The target was a PemK-like protein from Candidatus Wolfebacteria.

Target sequence: MSESAGTNTLGHLTKGNVIFWSGFEFYETGEKKDSLFLILTDVQNNCVLAIRATTKTEYFEKPSKIVKEFLLIQKGEEVVLPRKCVIDLNRIRELSVKKLKESWGKEIKKAGSVSDKTIHAIDKLVNSSKTIRRDWMRWILNSA

Starting nanobody, numbered sequentially along the chain: EVQLVESGGGLVQAGGSLRLSCVASGILIEIDMMAWYRQPPGNERDWVATIILRWTDYADSVKGRFTVSRDNAKNTLYLQMNSLEPEDTATYYCWDVTNKIWGQGTLVTVSS

Computed backbone of the complex, before any changes:
Amino acid sequence: MSESAGTNTLGHLTKGNVIFWSGFEFYETGEKKDSLFLILTDVQNNCVLAIRATTKTEYFEKPSKIVKEFLLIQKGEEVVLPRKCVIDLNRIRELSVKKLKESWGKEIKKAGSVSDKTIHAIDKLVNSSKTIRRDWMRWILNSA
Amino acid sequence: EVQLVESGGGLVQAGGSLRLSCVASGILIEIDMMAWYRQPPGNERDWVATIILRWTDYADSVKGRFTVSRDNAKNTLYLQMNSLEPEDTATYYCWDVTNKIWGQGTLVTVSS
């Protein structure tokens, strides 16, 4: 019998779920931002892979000689991601389940999930990616 | 049975204000991601506002005029709408994003 949100966290950490992280701290800058993370995998080795949805989309919409691997989500395509945003496949992060459990119900909460259409679009991009680690690629594509 | 029931809609003159309520029953919405949408006559539903924990966000067309809030003791989501214009005329829906539950809607008509 589970008594805390932390003991139920694994049920919320499945591919396609979106978590809200209040005050997520960027390692490089120390900046804190309220953030929505798309979970890309099931749990393996006490971790999941995730990407923060960014509303700074201008870079991704400009022509570029550099190959950019991303999914643009237009306003209205996903109710859990209400603004136009980008899922940048160059910014995949490993998130510790231990850390997520420690903050669950406080700073971290399930926001909802994206549609199957969005999951399939991500899988297509991952399958053709030139930049994602091969072990991460297999992990993402083998997650339900 | 889980339900979200909106109220507070009606006819208001341009420049006026309304406060919409969305009362939840059968679930607690305290820590859910909640949103308001609106459907103008003959159009699709448009996102208006979102709240999760203490974070709020708004569509550009309503920012500065509308405020989303929540009263956890009453298990109720609110939308305070100020400086209303005819283009705000729509059926307003609350949406529990976390649990994927729509309310039935409340009509707001803004007349000049």
């Amino acid at each position: 019998m589970s008594e805390s949100a932390g003991t139920n966290t694994l049920g919320h950490l499945t591919k396609g779920n979106v978590i809200f992280w209040s005050g997520f701290e960027f390692y490089e800058t120390g900046e804190k931002k309220d953030s929505l993370f798309l979970i890309l995998t099931d749990v393996q080795n006490n971790c999941v892979l995730a990407i923060r949805a960014t509303t700074k989309t201008e870079y991704f919409e400009k022509p570029s000689k550099i190959v950019k691997e991303f999914l643009l989500i237009q306003k209205g395509e996903e109710v859990v991601l209400p603004r136009k945003c980008v899922i940048d496949l160059n910014r995949i992060r490993e998130l510790s389940v231990k850390k997520l459990k420690e903050s669950w119900g406080k700073e971290i909460k399930k926001a909802g999930s994206v549609s199957d259409k969005t999951i399939h679009a991500i899988d297509k991009l991952v399958n053709s990616s030139k930049t994602i680690r091969r072990d991460w690629m297999r992990w993402i594509l083998n997650s339900a | 049975e889980v339900q979200l029931v909106e109220s507070g809609g009606g006819l208001v003159q341009a420049g006026g204000s309304l406060r919409l309520s969305c009362v939840a029953s059968g679930i607690l919405i305290e820590i859910d991601m909640m949103a308001w949408y609106r459907q103008p006559p003959g159009n699709e539903r448009d996102w208006v506002a979102t709240i999760i924990l203490r974070w709020t966000d708004y569509a550009d067309s309503v920012k500065g005029r509308f405020t989303v809030s929540r009263d956890n003791a009453k298990n109720t989501l609110y939308l305070q709408m100020n400086s209303l214009e005819p283009e705000d005329t729509a059926t307003y829906y609350c949406w529990d994003v976390t649990n994927k539950i729509w309310g039935q809607g409340t009509l707001v008509t803004v007349s000049s």

Every structure and outcome here comes from a computer prediction, with no experimental confirmation.

In the first step, the nanobody mutations I31P and Y58R were together predicted to benefit binding. Proline at CDR1 position 31 rested against the target's K109, as isoleucine had. In CDR2, position 58 kept its hydrogen bond to target R83, a backbone interaction that needs no particular side chain. The new contacts appeared elsewhere: the binder's E30 formed a salt bridge with K109, and its T98 settled against target A111. Proline may have helped by stiffening the loop beside E30, but neither mutation was tested alone. Both entered the working design.

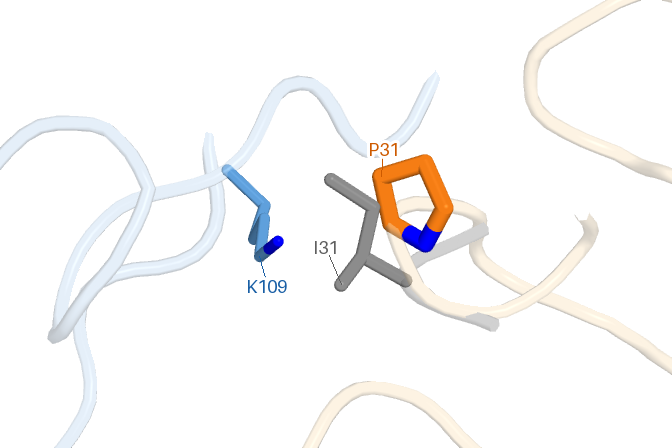
I31P beside target K109, with the old side chain in gray, the new one in orange and the target in blue. The close-ups each come from a single predicted structure, whose polar contacts are dashed; the text goes by what most predictions agree on, which may be fewer bonds.

With T98W and K100Y in CDR3, the binder's hold on the target was predicted to loosen sharply. T98 had lain against the target's K110 and A111 and hydrogen-bonded to their backbone, while K100 had bonded to target S113. The variant could not be placed reliably on the target. A small threonine suits such a close approach to a strand, and tryptophan may have been too bulky, though losing the lysine could also have mattered. Neither mutation was kept.

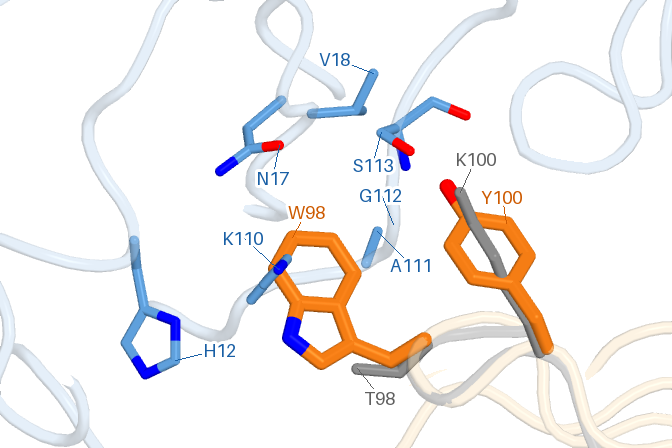
T98W and K100Y overlaid on the earlier pose, near target K110, A111, G112 and S113.

For T50S and R54K in CDR2, the computed change in binding was a large decrease. T50 had only grazed the target's P82, R54 had only brushed its S22, and the variant had no dependable binding position. Such faint contacts do not explain why two conservative swaps cost so much. The working design stayed as it was.

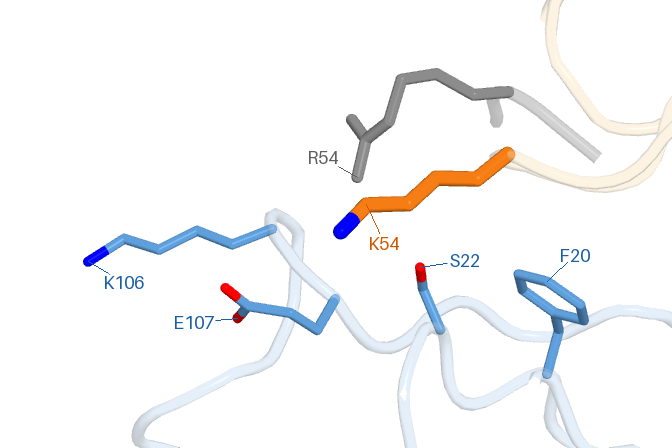
R54K overlaid on the earlier pose, with target F20, S22, K106 and E107.

Placed in the working design, W55S appeared strongly unfavorable to predicted binding. This CDR2 tryptophan had leaned on the target's F20 and D34, and with serine there the arrangement of the complex became uncertain. A short, polar side chain probably could not replace the broad ring that had covered the phenylalanine, so the tryptophan stayed.

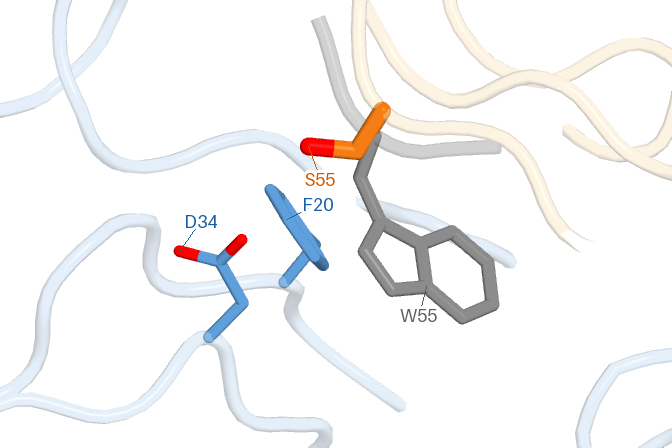
W55S overlaid on the earlier pose, beside target F20 and D34.

The next pair, L53M and K100R, was beneficial for modelled binding. In CDR2, leucine had touched the target's F20 and K109, and the longer, more flexible methionine kept both while also reaching target E107. In CDR3, arginine preserved the lysine's hydrogen bond to target S113. The binder's P31 eased away from K109. Either methionine's reach or arginine's extra hydrogen-bond donors could account for the gain, and the two were carried forward together.

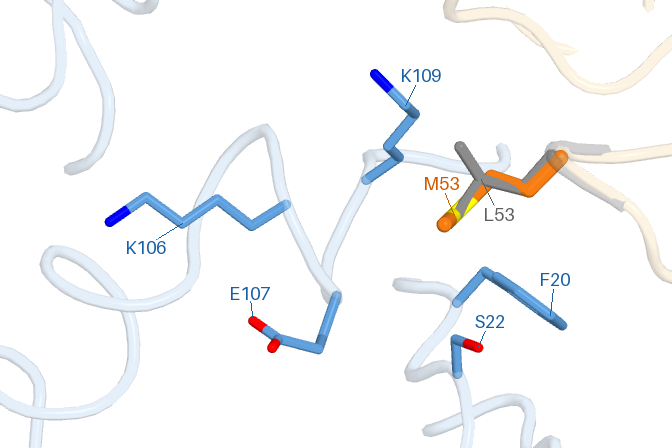
L53M among target F20, S22, K106, E107 and K109.

When W55S was tried again, now in the updated working design, the binder's grip was expected to weaken greatly. The tryptophan had still been lying against target F20 and D34, and removing it again left no trustworthy model of the complex. The binder's M53 also touched F20, but apparently could not make up for the missing ring. The mutation was dropped.

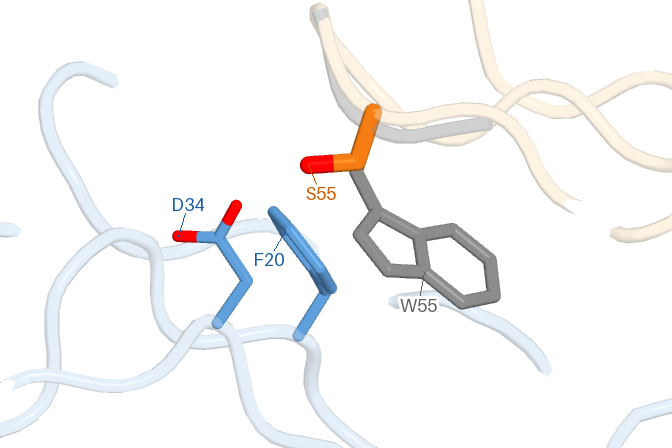
W55S superimposed on the working design's pose, with target F20 and D34.

The CDR1 mutations E30I and P31D produced essentially no change in predicted binding. Isoleucine gave up E30's salt bridge to target K109 and found no lasting partner. Aspartate, replacing a proline that only skimmed the target, pressed against K109 and formed a salt bridge of its own. The binder's T98 also lost its packing against target K110. Moving the negative charge one position along seems to have been a roughly even trade, and the working design retained E30 and P31.

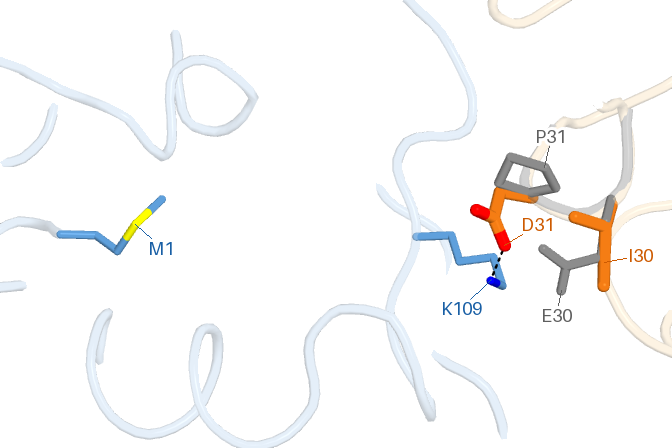
E30I and P31D with target M1 and K109.

Introducing M33S into CDR1 looked highly unfavorable to binding in the prediction. Methionine had nestled against the target's L36, V80 and A111, three nonpolar residues from separate stretches of the chain. The serine variant could not be positioned with any certainty, likely because serine is too short and polar to fill that space. Methionine was retained.

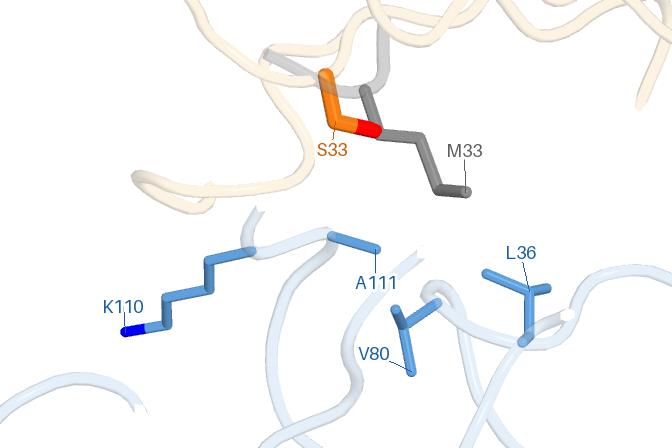
M33S with target L36, V80, K110 and A111.

For binding to the target, D57H in CDR2 was predicted to be very harmful. Aspartate had sat against the target's R83 and formed a salt bridge with it, whereas the histidine variant had no well-defined placement. Histidine is larger and lacks the negative charge, which plausibly made it a poor partner for arginine. It was not adopted.

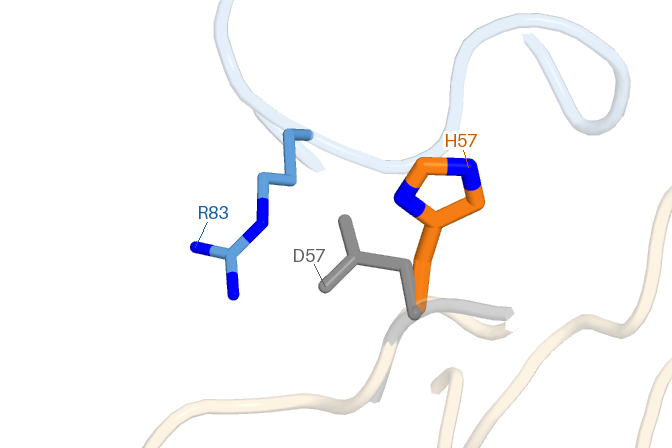
D57H overlaid on the earlier pose, next to target R83.

Once R58Q and T98N were present, the modelled hold on the target slackened a great deal. R58 had made a backbone hydrogen bond to target R83, and T98 had fitted closely along target K110 and A111. No reliable complex emerged to show what replaced these contacts. Asparagine is polar like threonine but lacks its branched shape and methyl group, which makes it a reasonable suspect, although this step could not separate the two mutations. Both were discarded.

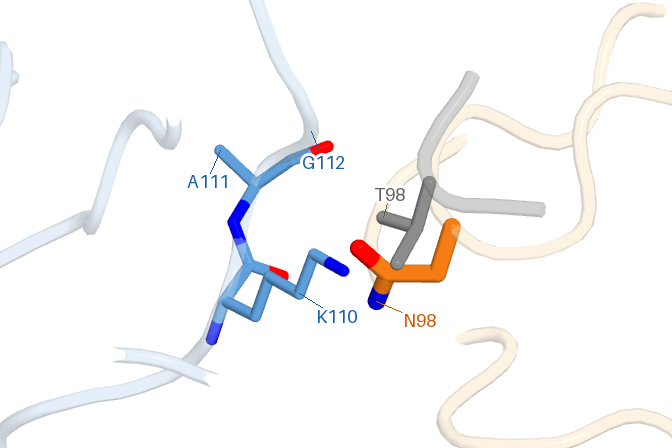
T98N overlaid on the earlier pose, along target K110, A111 and G112.

With I52V in CDR2, computed binding fell steeply. Isoleucine had spanned the target's F20 and A111, and the valine variant's position on the target was unclear. Valine is also branched and nonpolar, just one carbon smaller, so the result suggests that this spot depended on reach as well as greasiness. The working design kept isoleucine.

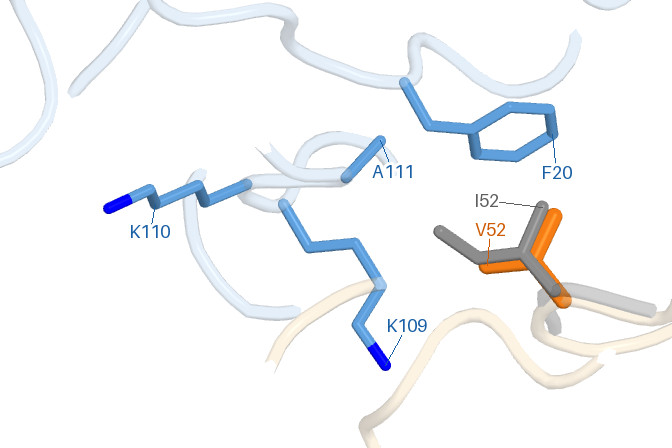
I52V with target F20, K109, K110 and A111.

Added to the working design, V97N and R100F seemed very unfavorable to predicted binding. These CDR3 mutations reversed the character of two positions. V97, which had rested on the target's V79 and V80, became polar, while R100, which had hydrogen-bonded to target S113, became a nonpolar ring. Either mismatch could explain why the variant found no convincing fit, and the pair was set aside.

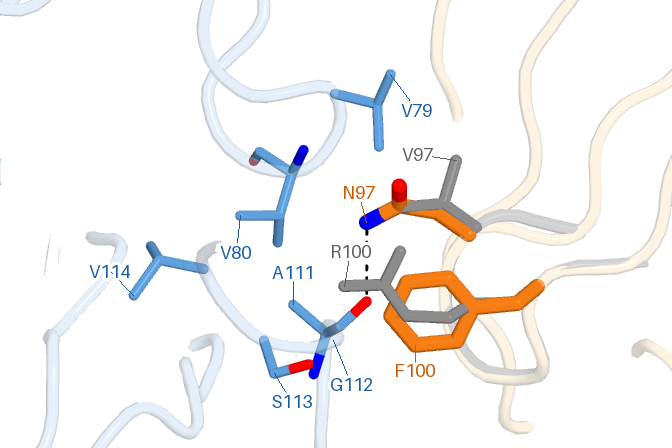
V97N and R100F near target V79, V80, A111 and S113.

On its own, R100G was severely harmful to modelled binding. It removed the side chain that had bonded to target S113, and the resulting complex was too uncertain to interpret. Glycine may also have made CDR3 floppier. Since lysine and arginine had both served here, while the variants carrying tyrosine or phenylalanine had fared badly, a long, positively charged hydrogen-bond donor looked like the preferred choice. Arginine stayed.

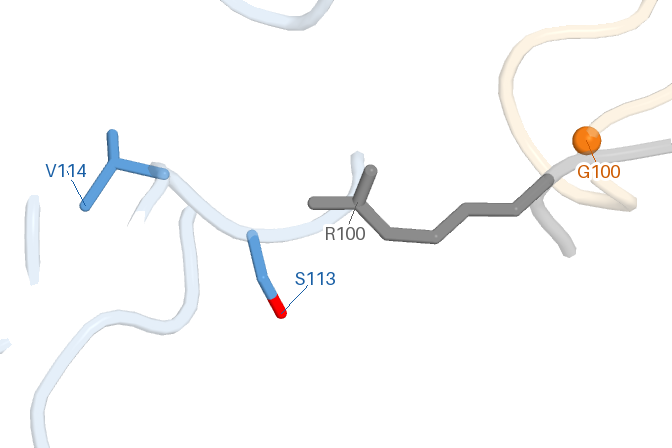
R100G beside target S113 and V114.

With W95S at the base of CDR3, the binder's hold was predicted to tighten. Tryptophan had lain against the target's V79, and serine made no consistent contact with the target. However, the binder's framework residue W102 now met V79 instead. Shrinking one tryptophan may have made room for the other to cover the same nonpolar spot more comfortably. W95S joined the working design.

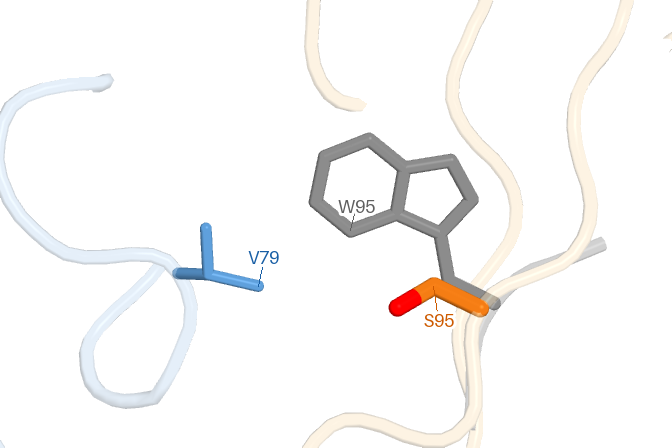
W95S near target V79.

For D57E in CDR2 and T98R in CDR3, the predicted result was a large drop in binding. Glutamate still touched target R83 and also reached P82, but its salt bridge went to target K75. Arginine kept a hydrogen bond to the backbone of target K110 while losing threonine's links to A111. The whole binder shifted: its M33 left target L36 and V80 for K110, its W47 picked up target K75 and G76, and its D46 lost a salt bridge to K75. One or both longer side chains probably pushed the surfaces out of register, and neither was kept.

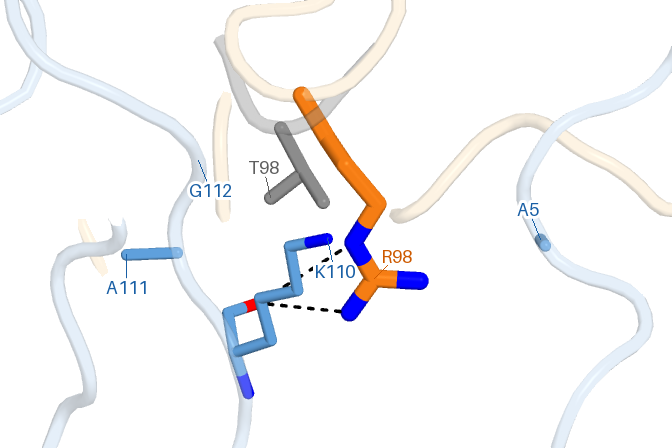
T98R with target A5, K110, A111 and G112.

Combining I52T and D57N in CDR2 appeared deeply unfavorable to computed binding. Threonine put a smaller, polar group where isoleucine had met target F20 and A111. Asparagine kept roughly the shape of aspartate but removed the charge that had paired with target R83. The variant had no credible placement and was rejected. Both losses echoed earlier steps, though their shares of the damage could not be told apart.

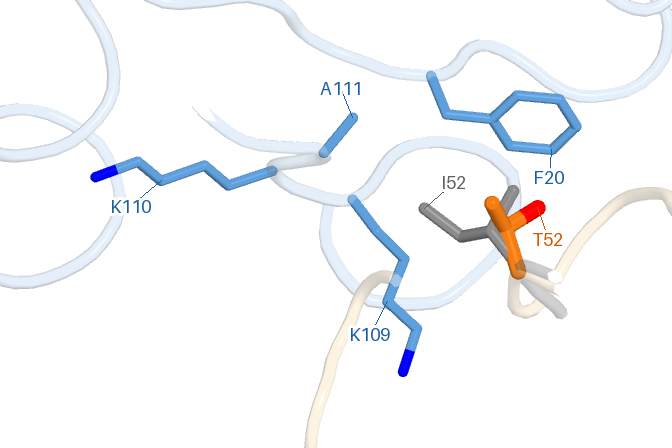
I52T overlaid on the earlier pose, with target F20, K109, K110 and A111.

Given M53E in CDR2 and T98K in CDR3, the binder's grip was expected to loosen markedly. Glutamate formed a salt bridge with target K109 but gave up methionine's contacts with F20 and E107, and the binder's E30 lost its own bridge to K109. Lysine lay against target K110 and G112 without threonine's hydrogen bonds to the strand. The binder's W55 gained a hydrogen bond to target D34, while its M33 lost touch with target L36. The new polar contacts apparently did not repay those losses, and the pair was left out.

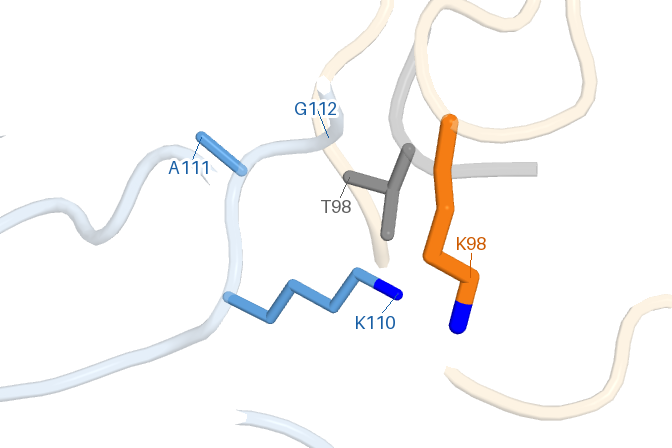
T98K along target K110, A111 and G112.

The best design overall was therefore the one carrying I31P, L53M, Y58R, W95S and K100R, and it was predicted to bind far better than the starting nanobody.

Final sequence: EVQLVESGGGLVQAGGSLRLSCVASGILIEPDMMAWYRQPPGNERDWVATIIMRWTDRADSVKGRFTVSRDNAKNTLYLQMNSLEPEDTATYYCSDVTNRIWGQGTLVTVSS

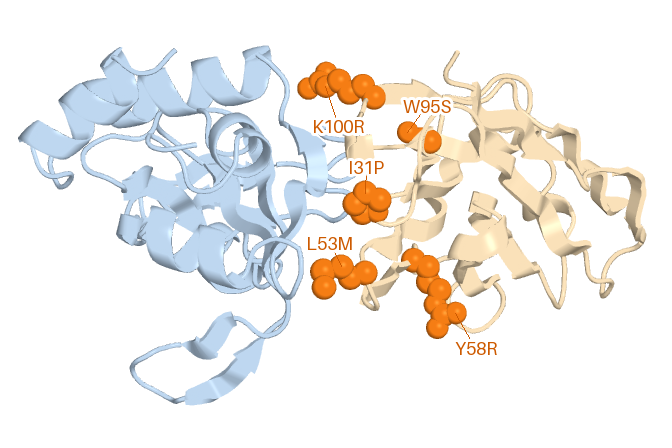
The whole final complex, with the target in pale blue, the binder in pale orange and the side chains that differ from the start as orange spheres.

Against this target, the predictions favored a binder that covered the nonpolar surface formed by F20, L36, V79, V80 and A111. On the nanobody, that meant a long hydrophobic side chain at M33, the full reach of I52 and a large aromatic ring at W55, each of which was very costly to shrink. Nonpolar M53 and V97 extended the coverage, and framework residues Y37 and W102 met target V79. Binder position 95 was the exception, doing better with a small serine than with tryptophan.

Around that core, the predictions favored closely matched polar groups on the binder: aspartate at 57 for target R83, threonine at 98 for the backbone of target K110 and A111, and arginine or lysine at 100 for target S113. An acidic partner for target K109 served about equally well from position 30 or 31. Every variant that replaced T98 fared much worse, although each also carried a second mutation. The changes to avoid were trimming the hydrophobic core or making it polar, removing the charge at 57, and stripping the side chain from 100. Even conservative swaps in CDR2, such as I52V or T50S with R54K, brought large losses in predicted binding.